The target is the ferrous iron transporter FeoA-like domain-containing protein.

Target sequence: MVAALVDVPANEWIELIDVPDDESRARLLRLGLLDGRVKCHRRIRNGPVVVRRRGTEVALGRPLAREVTVERAGRHGEQR

Starting nanobody binder, numbered sequentially: QVQLVETGGGLVQPGGSLRLSCTASGFPINNYYMNWVRQAPGKGLEWLSGIRSNSNKKYYADSVKGRFTISRDNAKNTLYLQMNSLQPDDTAVYFCARMPADYYEIMIVYWGQGTQVTVSS

The two are predicted to dock like this:
Amino acid sequence: MVAALVDVPANEWIELIDVPDDESRARLLRLGLLDGRVKCHRRIRNGPVVVRRRGTEVALGRPLAREVTVERAGRHGEQR
Amino acid sequence: QVQLVETGGGLVQPGGSLRLSCTASGFPINNYYMNWVRQAPGKGLEWLSGIRSNSNKKYYADSVKGRFTISRDNAKNTLYLQMNSLQPDDTAVYFCARMPADYYEIMIVYWGQGTQVTVSS
């Protein structure tokens, strides 16, 4: 299912598929968040969206998270 | 290594005040947005306040605006939250965090361990 990052529930695995601008895309690429699944780790009411990959937590402000498109991963995206 | 340590929590009566402190090590707090976040028992995380790196812009969630004041002392590398007019609904673990507050910023998040605030009559 395709959704805006800001709308993904906590603890779901996702893949980022569209990013609104080149600067944000470059930062996400350097952080390794564009090549495979990441976990939508925390939802903070009135705060940023936090994703996690390889033990590192990365926050995206809500305006950016509203413009980032993700695909929610199925069984392949989950870690048990 | 980056570390954030919160202090100043405790038990207070409704209407009372507390001042929370958060001492940072491993980075200068004046270079980053610094934030307070809380988690009430059985509830999710709630962002409360942030202070911009240029030290003059402060932001508050509607739930605490007018009652809470964020500030920092760059020389002590310490972030503060002055909490006034506390009510039972303010009971929570309070965290200080380095993270964006509603901007197009992308950054690695660091959290403190949290300090318990309990407001009870």

All structures and binding outcomes here are computational predictions, not laboratory measurements.

In round 1, the binder is edited by Y104P and I106V in its CDR3 loop, and it is predicted to bind much more strongly. Pro104 still rests against target Pro63 and Leu64 but gives up the tyrosine's hydrogen bond to Glu67. The smaller Val106 keeps target Leu28 and trades Ser24, Arg27 and Leu64 for Leu60. Binder Pro100, Ala101 and Glu105 gain contacts, suggesting that the loop settles better as a whole. Both substitutions enter the parent sequence, the best design so far.

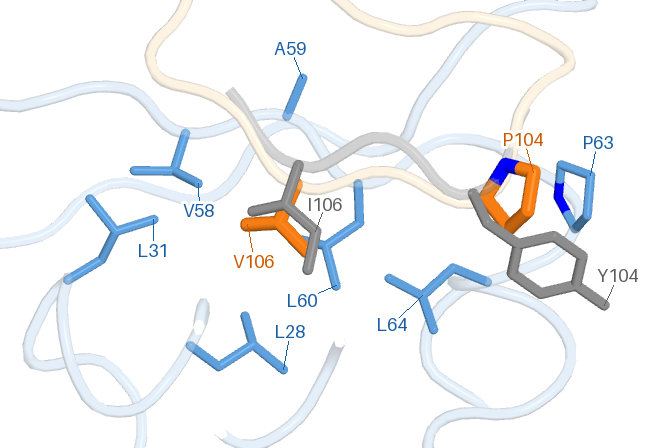
Y104P and I106V near target Leu28, Leu60, Pro63 and Leu64, with old side chains gray, new ones orange and target residues blue. Dashes in these pictures mark polar contacts in a single prediction; the text follows the consensus of the predictions, so the two can differ.

When round 2 applies Y103D and E105S, predicted binding goes up. Position 103 only grazes the target before and after. Ser105 loses the salt bridge to target Arg27 but keeps the backbone hydrogen bond to Gly61, so that bridge appears dispensable. Binder Pro100 and Asp102 gain contact with target Pro48 and Pro63, respectively. Both substitutions are carried forward.

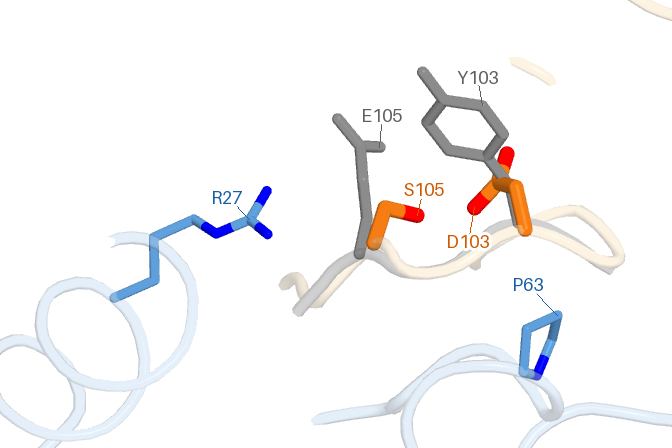
Y103D and E105S beside target Arg27 and Pro63.

In the P100Y and M107L variant of round 3, the modelled hold on the target is far weaker. Pro100 nestles against target Pro48, Ala59, Leu60 and Gly61, whereas tyrosine retains only Gly61. Leu107 preserves the backbone hydrogen bond to target Ala59. The compact proline ring may fit where a large aromatic cannot, and the parent sequence stays.

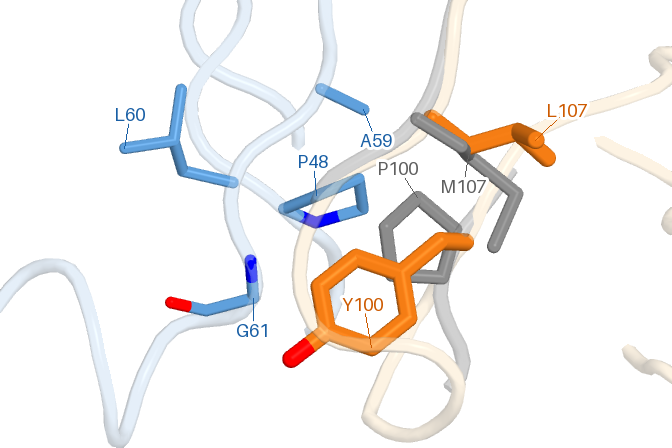
P100Y and M107L with target Pro48, Ala59, Leu60 and Gly61.

Introducing M99Y and D102Y in round 4 sharply decreases predicted affinity. In the parent sequence, Met99 lies against target Ile44 and Pro48, and Asp102 against target Pro63. The variant cannot be placed reliably on the target, so no new contacts explain the loss. Neither substitution is kept.

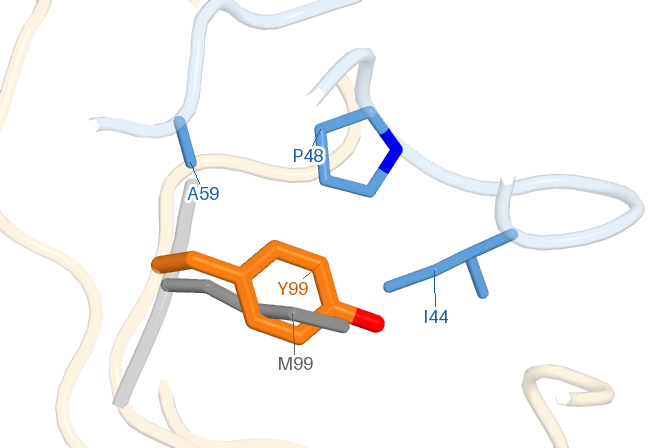
M99Y near target Ile44, Pro48 and Ala59.

Engineered into the parent sequence in round 5, D102V and M107W roughly preserve predicted binding. Val102 only brushes target Pro63, while Trp107 maintains the backbone bond to target Ala59. A main-chain hydrogen bond needs no particular side chain, which may be why so large a residue is tolerated. With no clear gain, the pair is left behind.

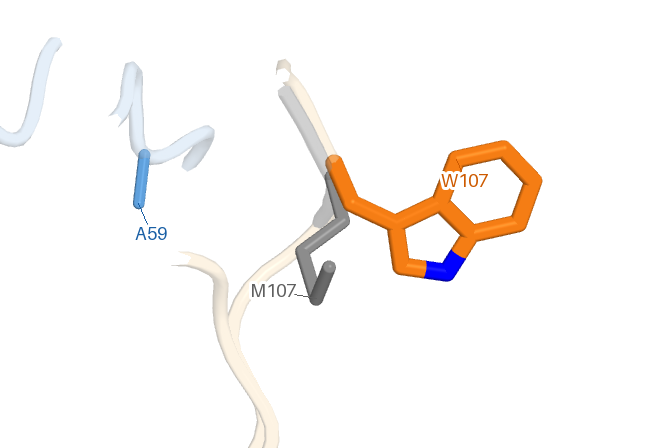
M107W beside target Ala59.

In round 6, the interaction made by the P100I and V106W variant is predicted to lose much of its strength. Ile100 makes only glancing contact with the surface that proline covers. Trp106 keeps target Arg27 and Leu60 and adds Leu31 and Val58, but binder Ile108 loses its own contact with Leu31. Extra contacts at one residue need not improve the whole interface, and both substitutions are dropped.

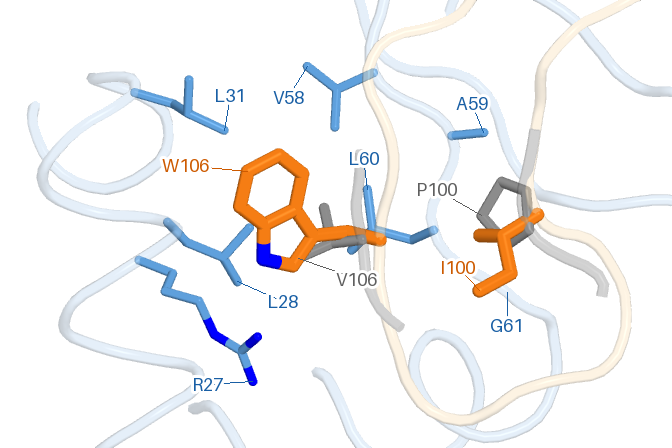
P100I and V106W among target Arg27, Leu31, Val58, Leu60 and Gly61.

Edited by M107N and I108M in round 7, the binder is expected to bind less strongly. Asn107 keeps the backbone bond to target Ala59, and Met108 touches target Leu31 and Thr56 as isoleucine does. These contacts do not explain the decline, though lost packing at binder Pro100, Asp102 and Pro104 hints at a shifted loop. The parent sequence stands.

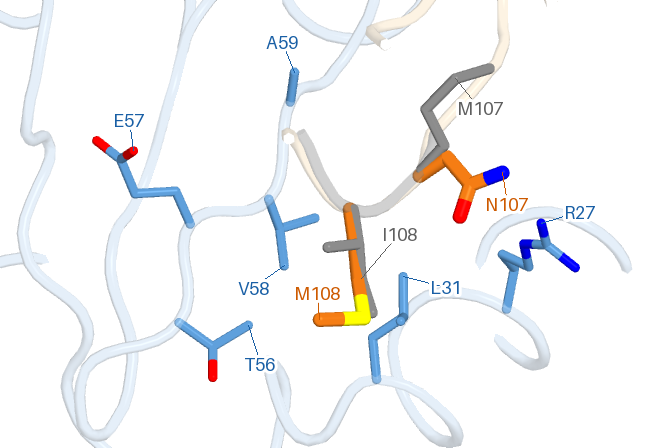
M107N and I108M near target Leu31, Thr56 and Ala59.

When M99K and D103E are applied in round 8, predicted binding goes down steeply. No dependable bound arrangement emerges. Lysine would bring a charge to the nonpolar patch of target Ile44 and Pro48, a plausible cost, but its effect cannot be separated from that of lengthening the peripheral Asp103. Neither is retained.

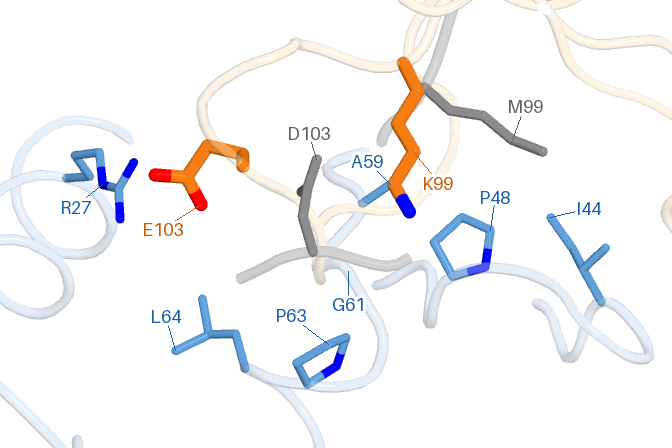
M99K and D103E laid onto the earlier design's pose, near target Ile44, Pro48 and Pro63.

In round 9's P100L and S105T variant, the computed hold on the target is much weaker. Thr105 keeps the backbone bond to target Gly61 and adds a hydrogen bond to Arg27, but Leu100 has no lasting contact with the target. Leucine is nonpolar too, so proline's shape or its restraint of the backbone may be what matters. The pair is discarded.

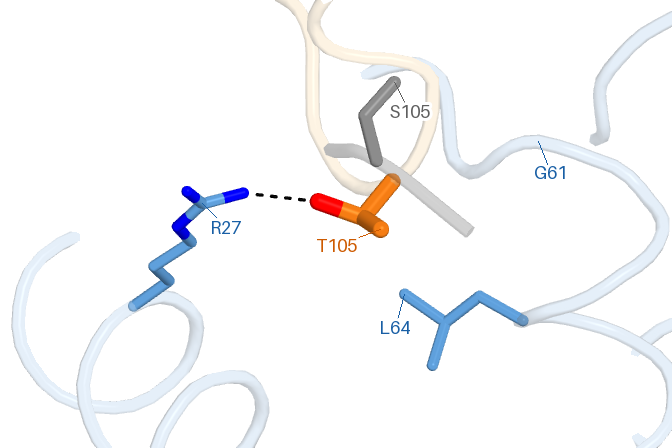
S105T with target Arg27, Gly61 and Leu64.

Introducing P100T and M107G in round 10 decreases predicted affinity. Of proline's target partners, Thr100 keeps only Ala59, and binder Met99 loses target Ile44. Gly107 still makes its backbone bond, although glycine could loosen the strand. Reduced packing and added flexibility may both contribute, and the parent sequence is unchanged.

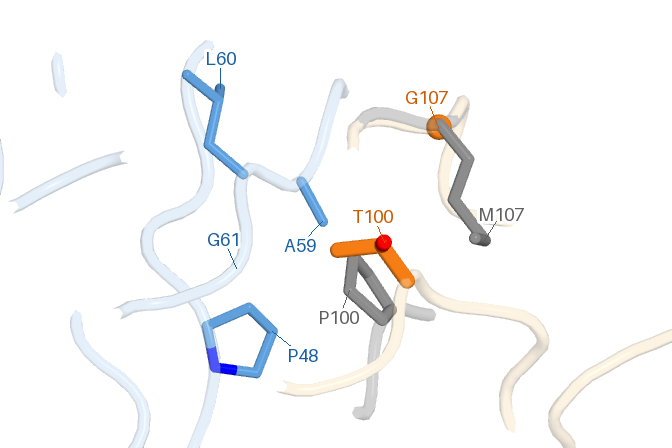
P100T and M107G near target Pro48, Ala59, Leu60 and Gly61.

Built into the parent sequence in round 11, D103V and V106Y greatly loosen predicted binding. Asp103 skims the target, while Val106 sits against target Arg27 and Leu60. Tyrosine may be too bulky there, but without a trustworthy model of the complex this remains a guess. Neither substitution goes forward.

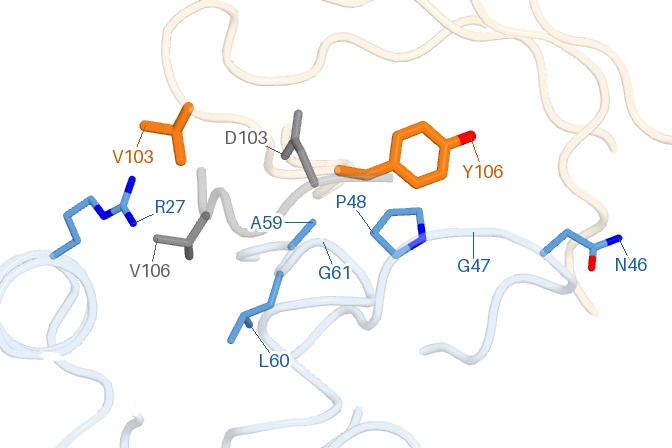
D103V and V106Y laid onto the earlier design's pose, with target Arg27, Pro48, Leu60 and Gly61.

In round 12, the modelled interaction of the I29F and P104Y variant gains strength over the parent sequence. Pro104 by now touches only target Leu64, whereas the restored tyrosine lies against Pro63, Leu64 and Glu67 and hydrogen-bonds to Glu67. Its ring and hydroxyl seem suited to this partly nonpolar, partly acidic helix, so round 1 may have succeeded despite losing them. Binder position 29, in CDR1, has no persistent target contact with either residue, though an indirect contribution is possible. Both substitutions join the parent sequence.

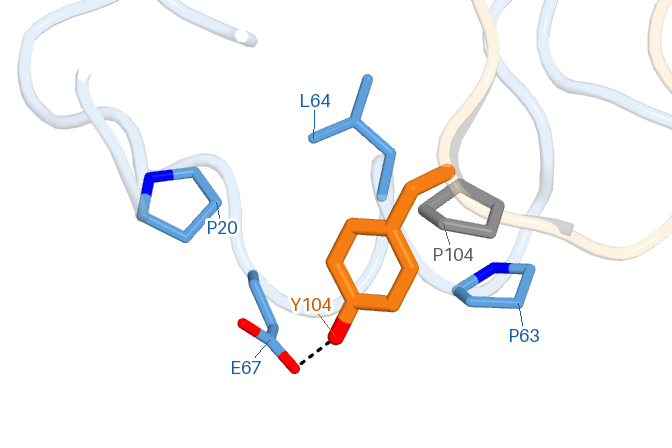
P104Y beside target Pro20, Pro63, Leu64 and Glu67.

Edited by M99V and V106W in round 13, the binder is predicted to bind far less strongly. Its position on the target is uncertain, leaving only the old contacts as evidence. Valine may lack methionine's reach toward target Ile44 and Pro48, while tryptophan may crowd the space Val106 occupies among target Arg27, Leu28, Leu31 and Leu60. Both are set aside.

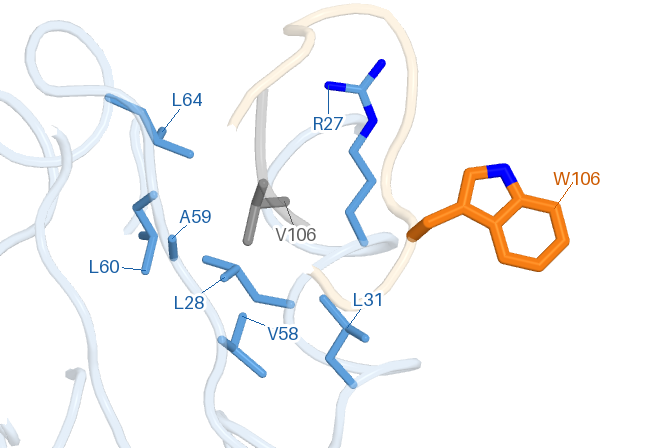
V106W laid onto the earlier design's pose, among target Arg27, Leu28, Leu31 and Leu60.

When round 14 applies D103M and S105I, computed binding falls a long way. Met103 remains at the fringe, and Ile105 keeps the backbone bond to target Gly61 while adding contact with Arg27. However, binder Pro100 loses target Leu60, and binder Val106 loses target Leu31. The larger, nonpolar pair may unsettle neighbouring packing, and it is not adopted.

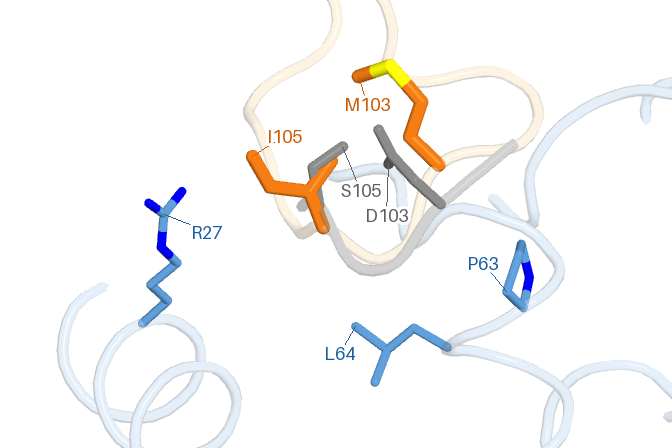
D103M and S105I near target Arg27, Pro63 and Leu64.

In the D102P and Y104K variant of round 15, the predicted hold is about the same. Pro102 gives up the salt bridge that Asp102 now makes with target Arg62. Lys104 stays against target Pro63 and Leu64, forms a salt bridge with Glu67 and adds a backbone hydrogen bond with Arg27. Gains and losses may cancel, and the parent sequence remains.

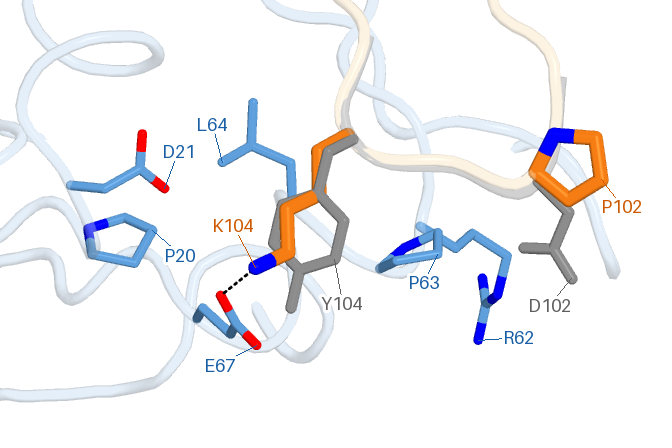
D102P and Y104K with target Arg62, Pro63, Leu64 and Glu67.

Introducing D102E and Y104R in round 16 leaves predicted affinity essentially unchanged. Glu102 preserves the salt bridge to target Arg62. Arg104 pairs with target Asp21 and Glu67 and still touches Leu64, but loses the tyrosine's packing against Pro63 and Glu67. Charged groups must shed water to pair, which may limit the benefit. These substitutions are not taken up.

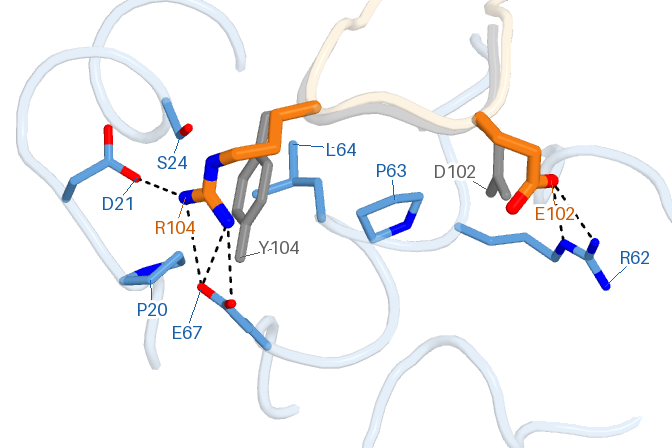
D102E and Y104R near target Asp21, Arg62, Leu64 and Glu67.

The best design overall comes from round 12 and is predicted to bind far more strongly than the starting nanobody. It carries I29F, Y103D, E105S and I106V, with the original tyrosine back at position 104.

Final sequence: QVQLVETGGGLVQPGGSLRLSCTASGFPFNNYYMNWVRQAPGKGLEWLSGIRSNSNKKYYADSVKGRFTISRDNAKNTLYLQMNSLQPDDTAVYFCARMPADDYSVMIVYWGQGTQVTVSS

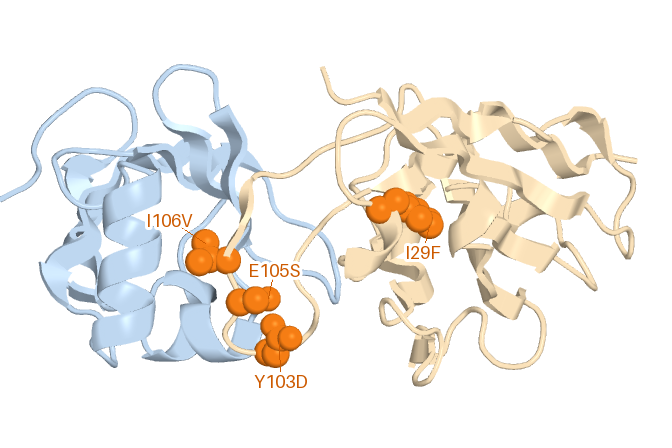
The final complex, with the target pale blue, the binder pale orange and side chains that differ from the start as orange spheres.

For this target, the predictions favor a CDR3 that pairs backbone to backbone, with binder Ser105, Met107 and Val109 bonded to target Gly61, Ala59 and Glu57. The binder's framework supports it: Leu45 and Trp47 bond to the backbone of target Arg45, Glu46 forms a salt bridge with that arginine, and Trp111 hydrogen-bonds to target Glu57.

Around this pairing, the favored side chains are nonpolar and modest in size: Met99 against target Ile44 and Pro48, Pro100 against target Pro48 and Ala59 through Gly61, Val106 among target Leu28, Leu31 and Leu60, and Ile108 against target Leu31 and Thr56. Small, polar Asp103 and Ser105 are favored together. Tyr104 suits the target helix bearing Glu67, where lysine and arginine also appear acceptable. Binder position 102 tolerates several residues, and 107 accepts tryptophan.

The predictions argue against replacing Met99 or Pro100, putting a large aromatic at 106, or making 103 and 105 both hydrophobic. Because every substitution comes with a partner, these preferences are inferences, best supported where they recur. Overall, they favor preserving the fit of the whole loop over adding contacts at a single residue.